# Design review: a minibinder against an AcrR family regulator

This site on an AcrR family transcriptional regulator from Spirosomataceae poses a mixed chemical problem. Its helices expose aromatic and aliphatic side chains beside charged and polar groups, so a binder has to cover greasy surface without stranding those groups away from water or a partner.

Target sequence: MKSKQIHIIEKAMSLFAKQGIKAVTMDEISIKCELSKKTIYEYFINKSALVENVVKHLLSETERYIRVCPSISPNAISEIRYYFQYLEVNVLAISPMFYHDLMQYNSAYQLLLQFTDEKIYAFLMQNIIRGQTENIYRSNTELIIKVHIWFIKKMMSDVSFQVEVDRINFFSCSNDAFLRSLLNNNGQKMALKKDVF

Starting minibinder, 85 residues: MEEEEEEEEEKEILLEHLINLVWNLAKRKGVPESEGEEFMKYARKKAKDPFLSIFSSGLSNWKRFMKFLYKLIEEFQKEKEKEKK

Co-folded model of the target and the binder:
């Protein structure tokens, strides 16, 4: 059973994902939720509190996915490709204006940065260990994880990627280069055979 | 000794990574696949020091980094246009 709190978070997220945060008023959220502003304020003291909880929800869904991703993936290459697909569909599909506006909501923005630096980083390190154990990844690749994390953080919020095609194209190009940098000779052969492109 | 060899290998892997990135971008900007080996040699020559400094110099300006990537592609394309004349 969905709580009213979750209902408000999901409706607010749907508006923020399209328009960014600044452009969406509490009035618009109340209309979308089919609830009074009074009711919304009973759950969230202000817009900043709602924004923080929207971000927590997004990060919770992402953490759930990366937790199960290894078990549903036949190998390290498939695992990281599933991760790339998840980010493209569920994170980069959200308007860059959302992430740009988020920088003005310091507590919520810090949650996003901390999650990326800690949870995403840990997921990628485990993927590297898995691929090395499977003898499809090379060694000495930890530095490029840090570069990938840096790219992700910048690419999400940089509105200079005004055309979504450019942002998605850069993400795709970066992901391909990142995977290729992980692969040993065995992994390169496996990636070509399993390439869905 | 081993630590120095591992550091150099890690730097080479970083360079390979960033060269592959800029090549992927170049393809999307219209550089034909047939020019790939030439592009990779060009990019490695022009970008080695800037790319290797990405973590050591604290490359802090994302816009400058992105401008460098596209400038590298643009300059290669200009050189190929001159060769057609």
């Amino acid at each position: 059973m969905k709580s009213k709190q979750i209902h408000i978070i999901e409706k607010a997220m749907s508006l923020f994902a399209k328009q960014g945060i600044k452009a969406v008023t509490m009035d618009e959220i109340s209309i979308k939720c089919e609830l009074s502003k009074k009711t919304i304020y009973e759950y969230f003291i202000n817009k900043s509190a709602l924004v923080e909880n929207v971000v927590k929800h997004l990060l919770s869904e992402t953490e759930r996915y990366i937790r199960v991703c290894p078990s549903i993936s036949p190998n390290a290459i498939s695992e990281i490709r599933y991760y790339f697909q998840y980010l493209e569909v569920n994170v980069l599909a959200i308007s860059p204006m959302f992430y740009h506006d988020l920088m003005q909501y310091n507590s919520a923005y810090q949650l996003l940065l901390q999650f990326t630096d800690e949870k995403i980083y840990a997921f990628l390190m485990q993927n590297i260990i898995r691929g090395q154990t499977e003898n499809i990844y090379r060694s000495n690749t930890e530095l490029i994880i840090k570069v990938h994390i840096w790219f992700i953080k910048k690419m999400m919020s940089d509105v200079s990627f005004q055309v979504e095609v450019d942002r998605i194209n850069f993400f795709s190009c970066s992901n391909d280069a990142f995977l290729r940098s992980l692969l040993n000779n065995n992994g390169q052969k496996m990636a070509l055979k399993k390439d869905v492109f | 000794m081993e630590e120095e060899e591992e550091e150099e290998e890690e730097k080479e892997i970083l360079l390979e990574h960033l060269i592959n990135l800029v090549w992927n971008l170049a393809k999307r900007k219209g550089v034909p696949e047939s020019e790939g080996e030439e592009f990779m040699k060009y990019a490695r020559k022009k970008a080695k020091d800037p790319f290797l400094s990405i973590f050591s110099s604290g490359l802090s300006n994302w816009k400058r980094f992105m401008k460098f990537l596209y400038k590298l592609i643009e300059e290669f394309q200009k050189e190929k246009e001159k060769e057609k004349k």

All structures and binding effects described here come from prediction, not from laboratory tests. Each candidate makes one substitution in the working design, the best binder up to that point.

## Helix 1 and the target's A177

The first candidate is N20->Q, in binder helix 1, where the asparagine rests against the target's A177. The substitution is predicted to be helpful, and Q20 joins the working design. Glutamine keeps A177 and also reaches the target's R180, probably thanks to its extra methylene, while the binder's L14 eases away from the target's L143.

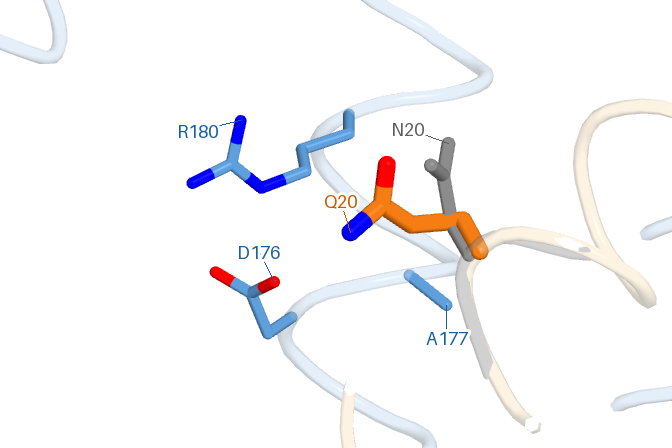
N20->Q beside target residues D176, A177 and R180, with the old side chain gray, the new one orange and the target's residues blue. Here and below, any dashes link polar atoms that lie close in one sampled model; the text goes by what most predictions agree on, which may be fewer bonds.

## The aromatic patch and the N140 edge

F65->L changes a helix 3 ring that lies against the target's W150 and F151. Predicted affinity decreases sharply. The binder cannot be placed with confidence, so its new contacts are unknown, but leucine plausibly covers too little of the two rings.

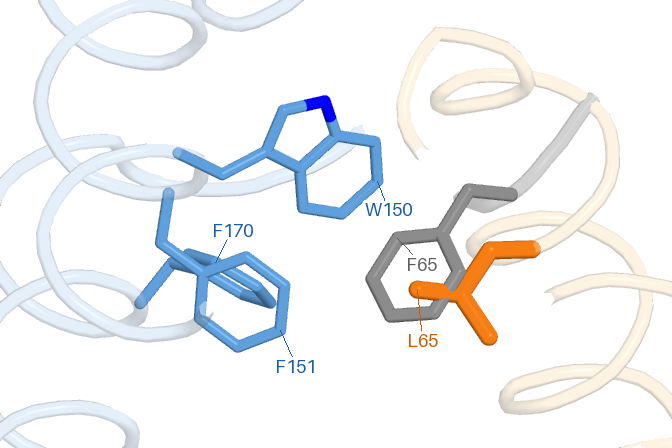
F65->L with target residues W150, F151 and F170.

Near the start of helix 1, E9->R replaces a glutamate that hydrogen-bonds to the target's N140. This candidate comes out far behind in the prediction. Arginine only brushes N140, and the binder's E16 loses its salt bridge to the target's R138. Reversing the charge may unsettle the fit along this whole target loop.

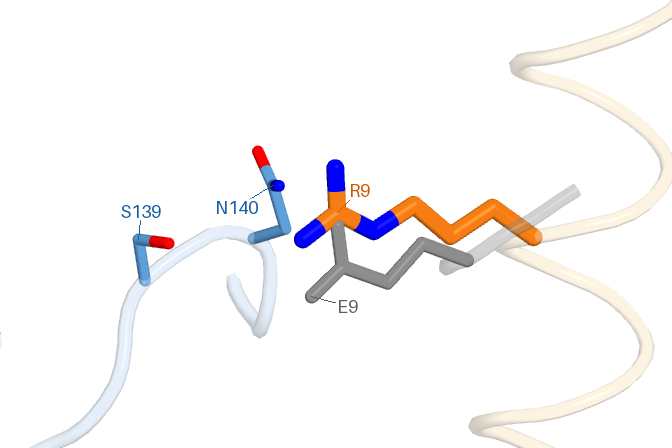
E9->R with target residues S139 and N140.

Next door, E10->L removes a glutamate that touches the target's N140 and L143 and hydrogen-bonds to the L143 backbone. The change is predicted to destabilize the complex severely. No reliable arrangement emerges, perhaps because leucine cannot supply the polar interaction.

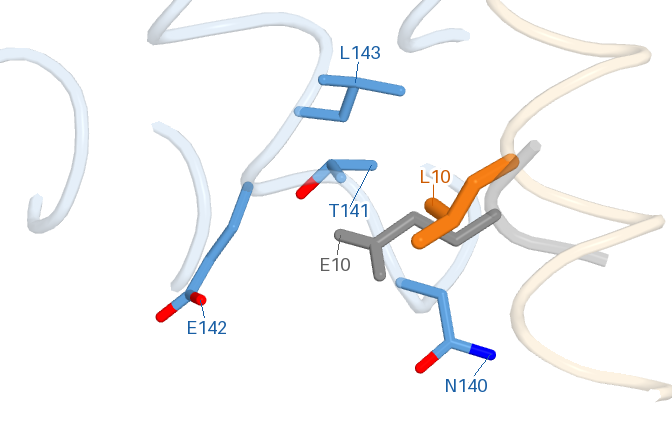
E10->L with target residues N140, T141, E142 and L143.

In helix 2, F55->Y adds a hydroxyl to a ring that sits against the target's V147 and W150. It is predicted to be very harmful. Tyrosine leaves W150 and only grazes V147, while the binder's L59 settles onto W150. The hydroxyl is probably hard to accommodate on this nonpolar surface.

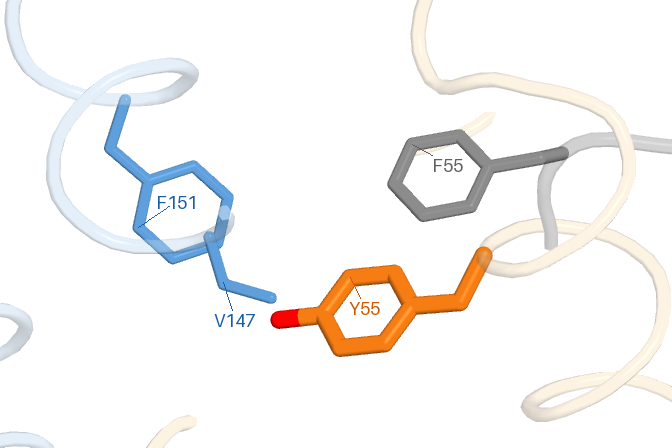
F55->Y with target residues V147 and F151, the old binder overlaid on the new pose.

L69->I alters a helix 3 residue at the margin of the target's F170. Predicted affinity decreases. Isoleucine makes no lasting target contact, and the binder's I13 loses the target's T141. Branching nearer the backbone may disturb the binder's own packing, though the contacts do not establish this.

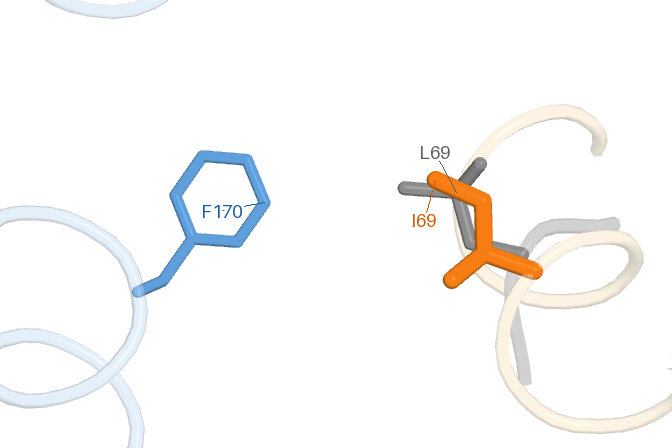
L69->I with target residue F170.

## The target loop from R138 to T141

I13->E puts a charge in helix 1 where isoleucine lies across the target's R138, N140 and T141. The candidate falls far behind in the prediction. Glutamate hydrogen-bonds to T141 and touches I144, but the binder's E9, E16 and H17 each lose a polar interaction with the target. The new bond apparently cannot repay that disruption.

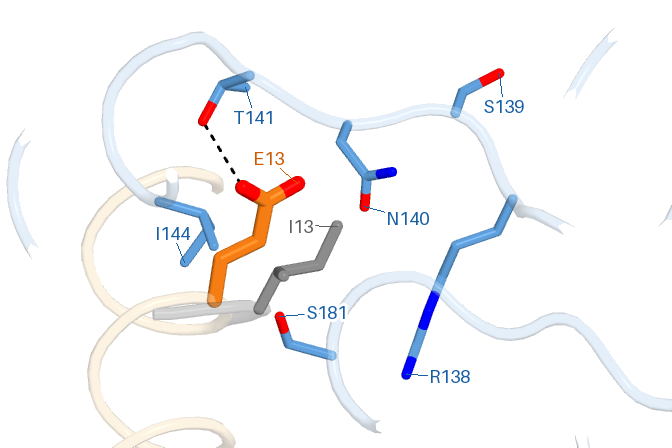
I13->E with target residues R138 to T141, I144 and S181.

I13->Q offers the same loop a neutral amide in place of isoleucine. It is predicted to be harmful, though less so than glutamate. Glutamine shifts to the target's I144 and bonds to the backbone of S181, while the binder's H17 loses its hydrogen bond to that serine. Charge therefore seems only part of the problem, as neither polar residue reproduces isoleucine's fit.

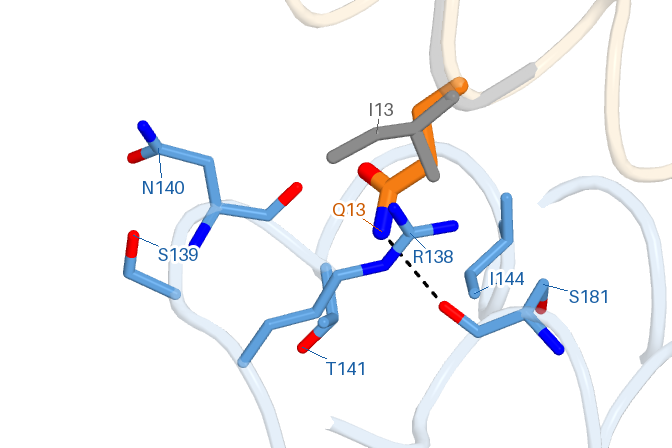
I13->Q with target residues R138 to T141, I144 and S181.

## Around the target's F151

L18->M lengthens a helix 1 side chain that just skims the target's V147 and F151. The substitution is predicted to be harmless, with no clear gain, and is not carried forward. Methionine does make firmer contact with F151, but the cost of ordering its flexible chain may cancel the benefit.

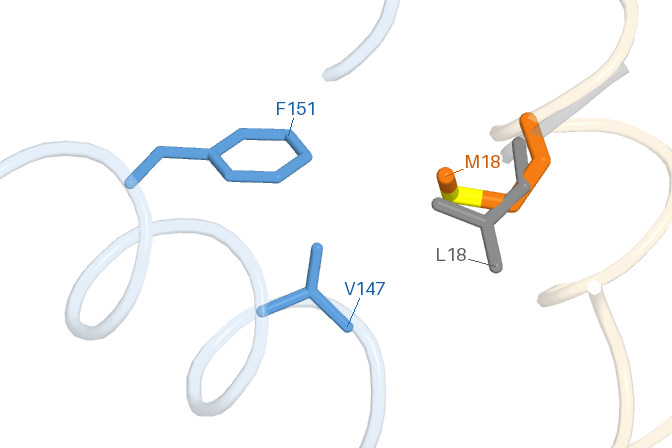
L18->M with target residues V147 and F151.

F65->M exchanges the binder ring covering the target's W150 and F151 for a flexible thioether. Predicted affinity decreases steeply, and the binder's placement becomes uncertain. Together with the leucine result, this suggests that the position needs a broad, flat ring as well as hydrophobicity.

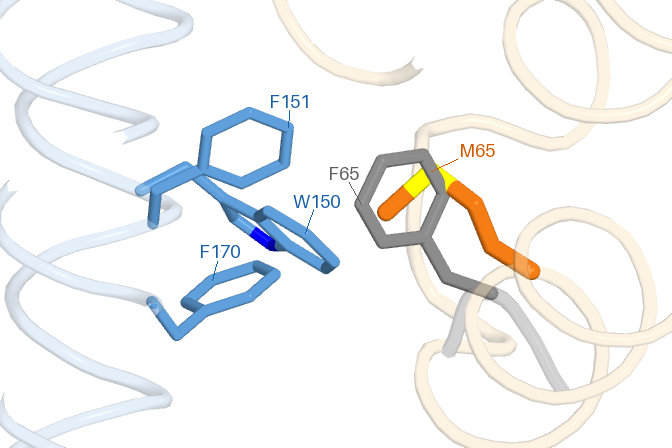
F65->M with target residues W150, F151 and F170.

## Along the face of helix 1

N24->D changes an amide that touches the target's C173 and hydrogen-bonds to both its backbone and D176. It is predicted to destabilize the complex greatly. There is no dependable pose to inspect, but aspartate lacks the amide's donor group and would probably be repelled by D176.

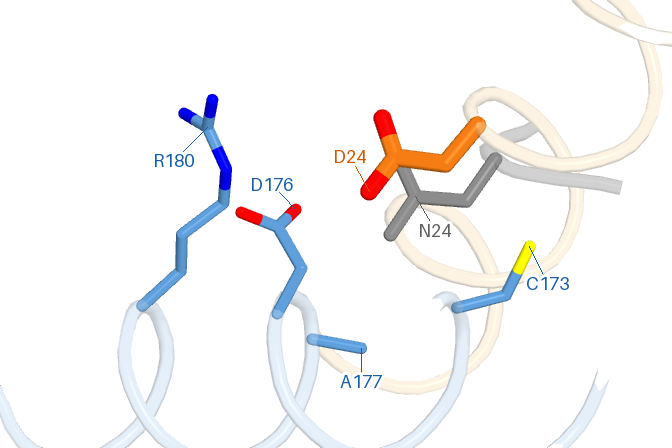
N24->D overlaid on the earlier design's pose, with target residues C173, D176, A177 and R180.

L14->G deletes a side chain in only light contact with the target's L143, I144 and V147. The candidate comes out far behind in the prediction, without a well-defined binding mode. Those faint contacts hardly explain the loss; glycine may weaken the helix or leave a hole in the binder.

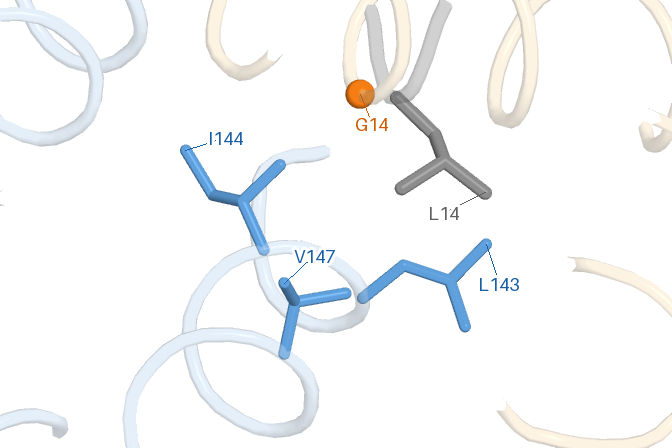
L14->G overlaid on the earlier design's pose, with target residues L143, I144 and V147.

Q20->W places an indole where glutamine meets the target's A177 and R180. This is predicted to be highly harmful. Tryptophan keeps both partners, but binder residues E10, I13 and F65 lose their packing against L143, T141 and W150, respectively. The position seems to welcome glutamine's added reach, whereas a bulky ring displaces other parts of the interface.

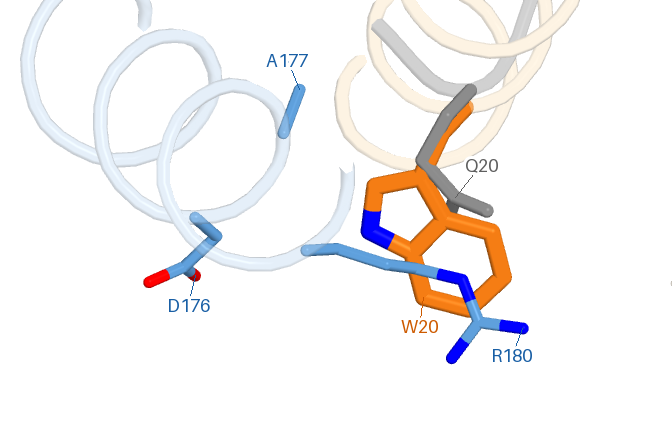
Q20->W with target residues D176, A177 and R180.

## The rim beside the target's W150

L59->H changes a binder loop residue that lightly touches the target's W150. Predicted affinity decreases. Histidine finds no consistent partner, and although the binder's L14 and L18 gain contacts, I13 loses the target's T141 and the E16 salt bridge breaks. A more polar residue may be less suited to leaning on the indole.

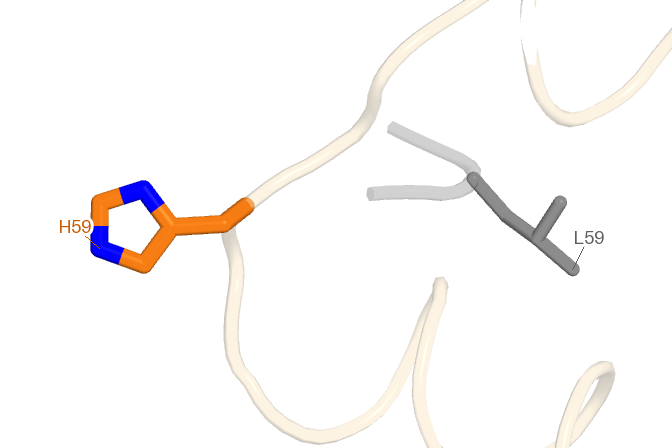
L59->H, with the old binder overlaid on the new pose.

I54->V trims a helix 2 side chain that rests on the target's W150. The candidate comes out behind in the prediction. Valine still meets W150, and the binder's L59 and L14 gain contacts, while I13 again loses the target's T141. These mixed changes offer no clear explanation.

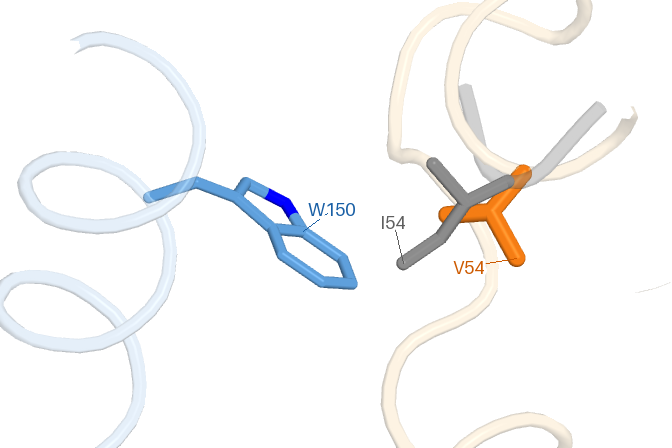
I54->V with target residue W150.

## The surface around the target's I144

In the middle of helix 1, H17->F replaces a histidine that contacts the target's I144, A177, F178 and S181, with hydrogen bonds to S181 and the A177 backbone. The substitution is predicted to stabilize the complex, and F17 enters the working design. Phenylalanine gives up S181 and the hydrogen bonds, keeps the other packing, and reaches the target's V147 and F151. The binder's L14 also regains L143, and L59 engages W150 through packing and a backbone hydrogen bond. In this largely nonpolar pocket, fuller hydrophobic contact appears to outweigh the lost bonds.

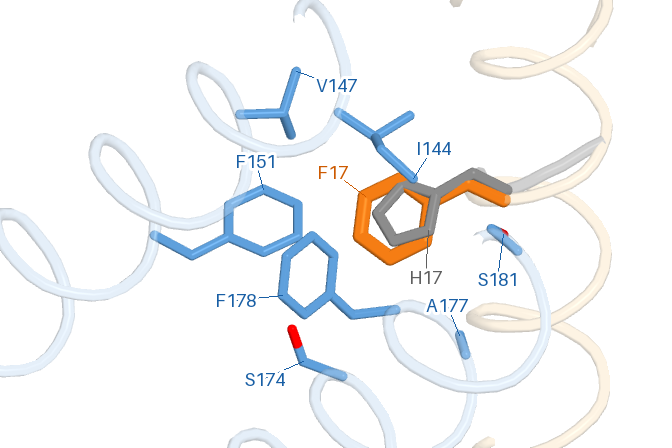
H17->F with target residues I144, V147, F151, S174, A177, F178 and S181.

I13->M replaces the isoleucine, now touching the target's R138, N140, T141 and I144, with an unbranched hydrophobic residue. Predicted affinity decreases. Methionine retains those partners, yet binder residues E10, L14 and F55 lose their packing against N140, L143 and W150, respectively. Taken with glutamate and glutamine, this suggests that isoleucine's compact, branched shape helps seat the helix.

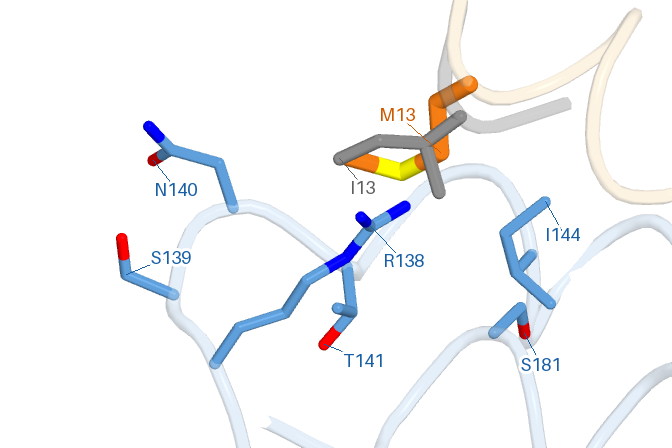
I13->M with target residues R138 to T141, I144 and S181.

## The interface as a whole

The best design carries N20->Q and H17->F. It comes out far ahead of the starting binder in the prediction, with a confidently modelled interface.

Final sequence: MEEEEEEEEEKEILLEFLIQLVWNLAKRKGVPESEGEEFMKYARKKAKDPFLSIFSSGLSNWKRFMKFLYKLIEEFQKEKEKEKK

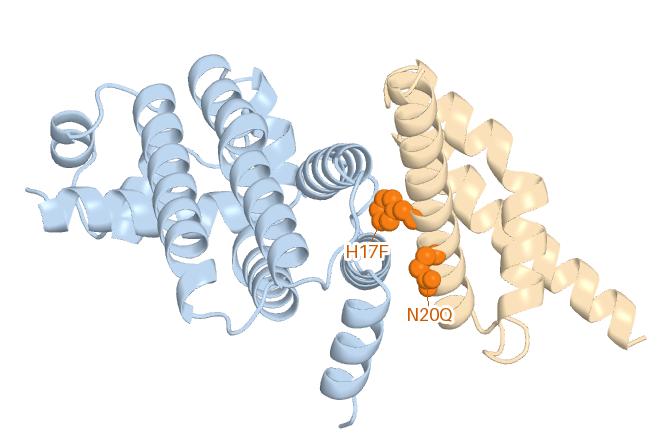
The final complex, with the target pale blue, the binder pale orange and the side chains that differ from the start as orange spheres.

The predictions favor aromatic side chains over the target's hydrophobic center: binder F17 in the pocket lined by I144, V147, F151 and F178, F55 against V147 and W150, and F65 across W150 and F151. Binder residues L21, L25, W62 and M66 extend this cover toward the target's F170, and R28 bonds to N169 and S172, though no candidate tests those positions.

Around that center, the predictions favor keeping the binder's glutamates at 9 and 10, branched isoleucine at 13, glutamine at 20 and the donor amide of N24. Loss of the binder's I13 contact with T141, or of its E16 salt bridge with R138, recurs among candidates that fall behind, so both are worth watching even after distant substitutions.

The models disfavor nonaromatic replacements at binder position 65, a hydroxyl at 55, a negative charge at 13 or 24, a positive charge at 9 and a bulky ring at 20. They also favor retaining L14, I54, L59 and L69, whose modest target contacts do not make them safe to change.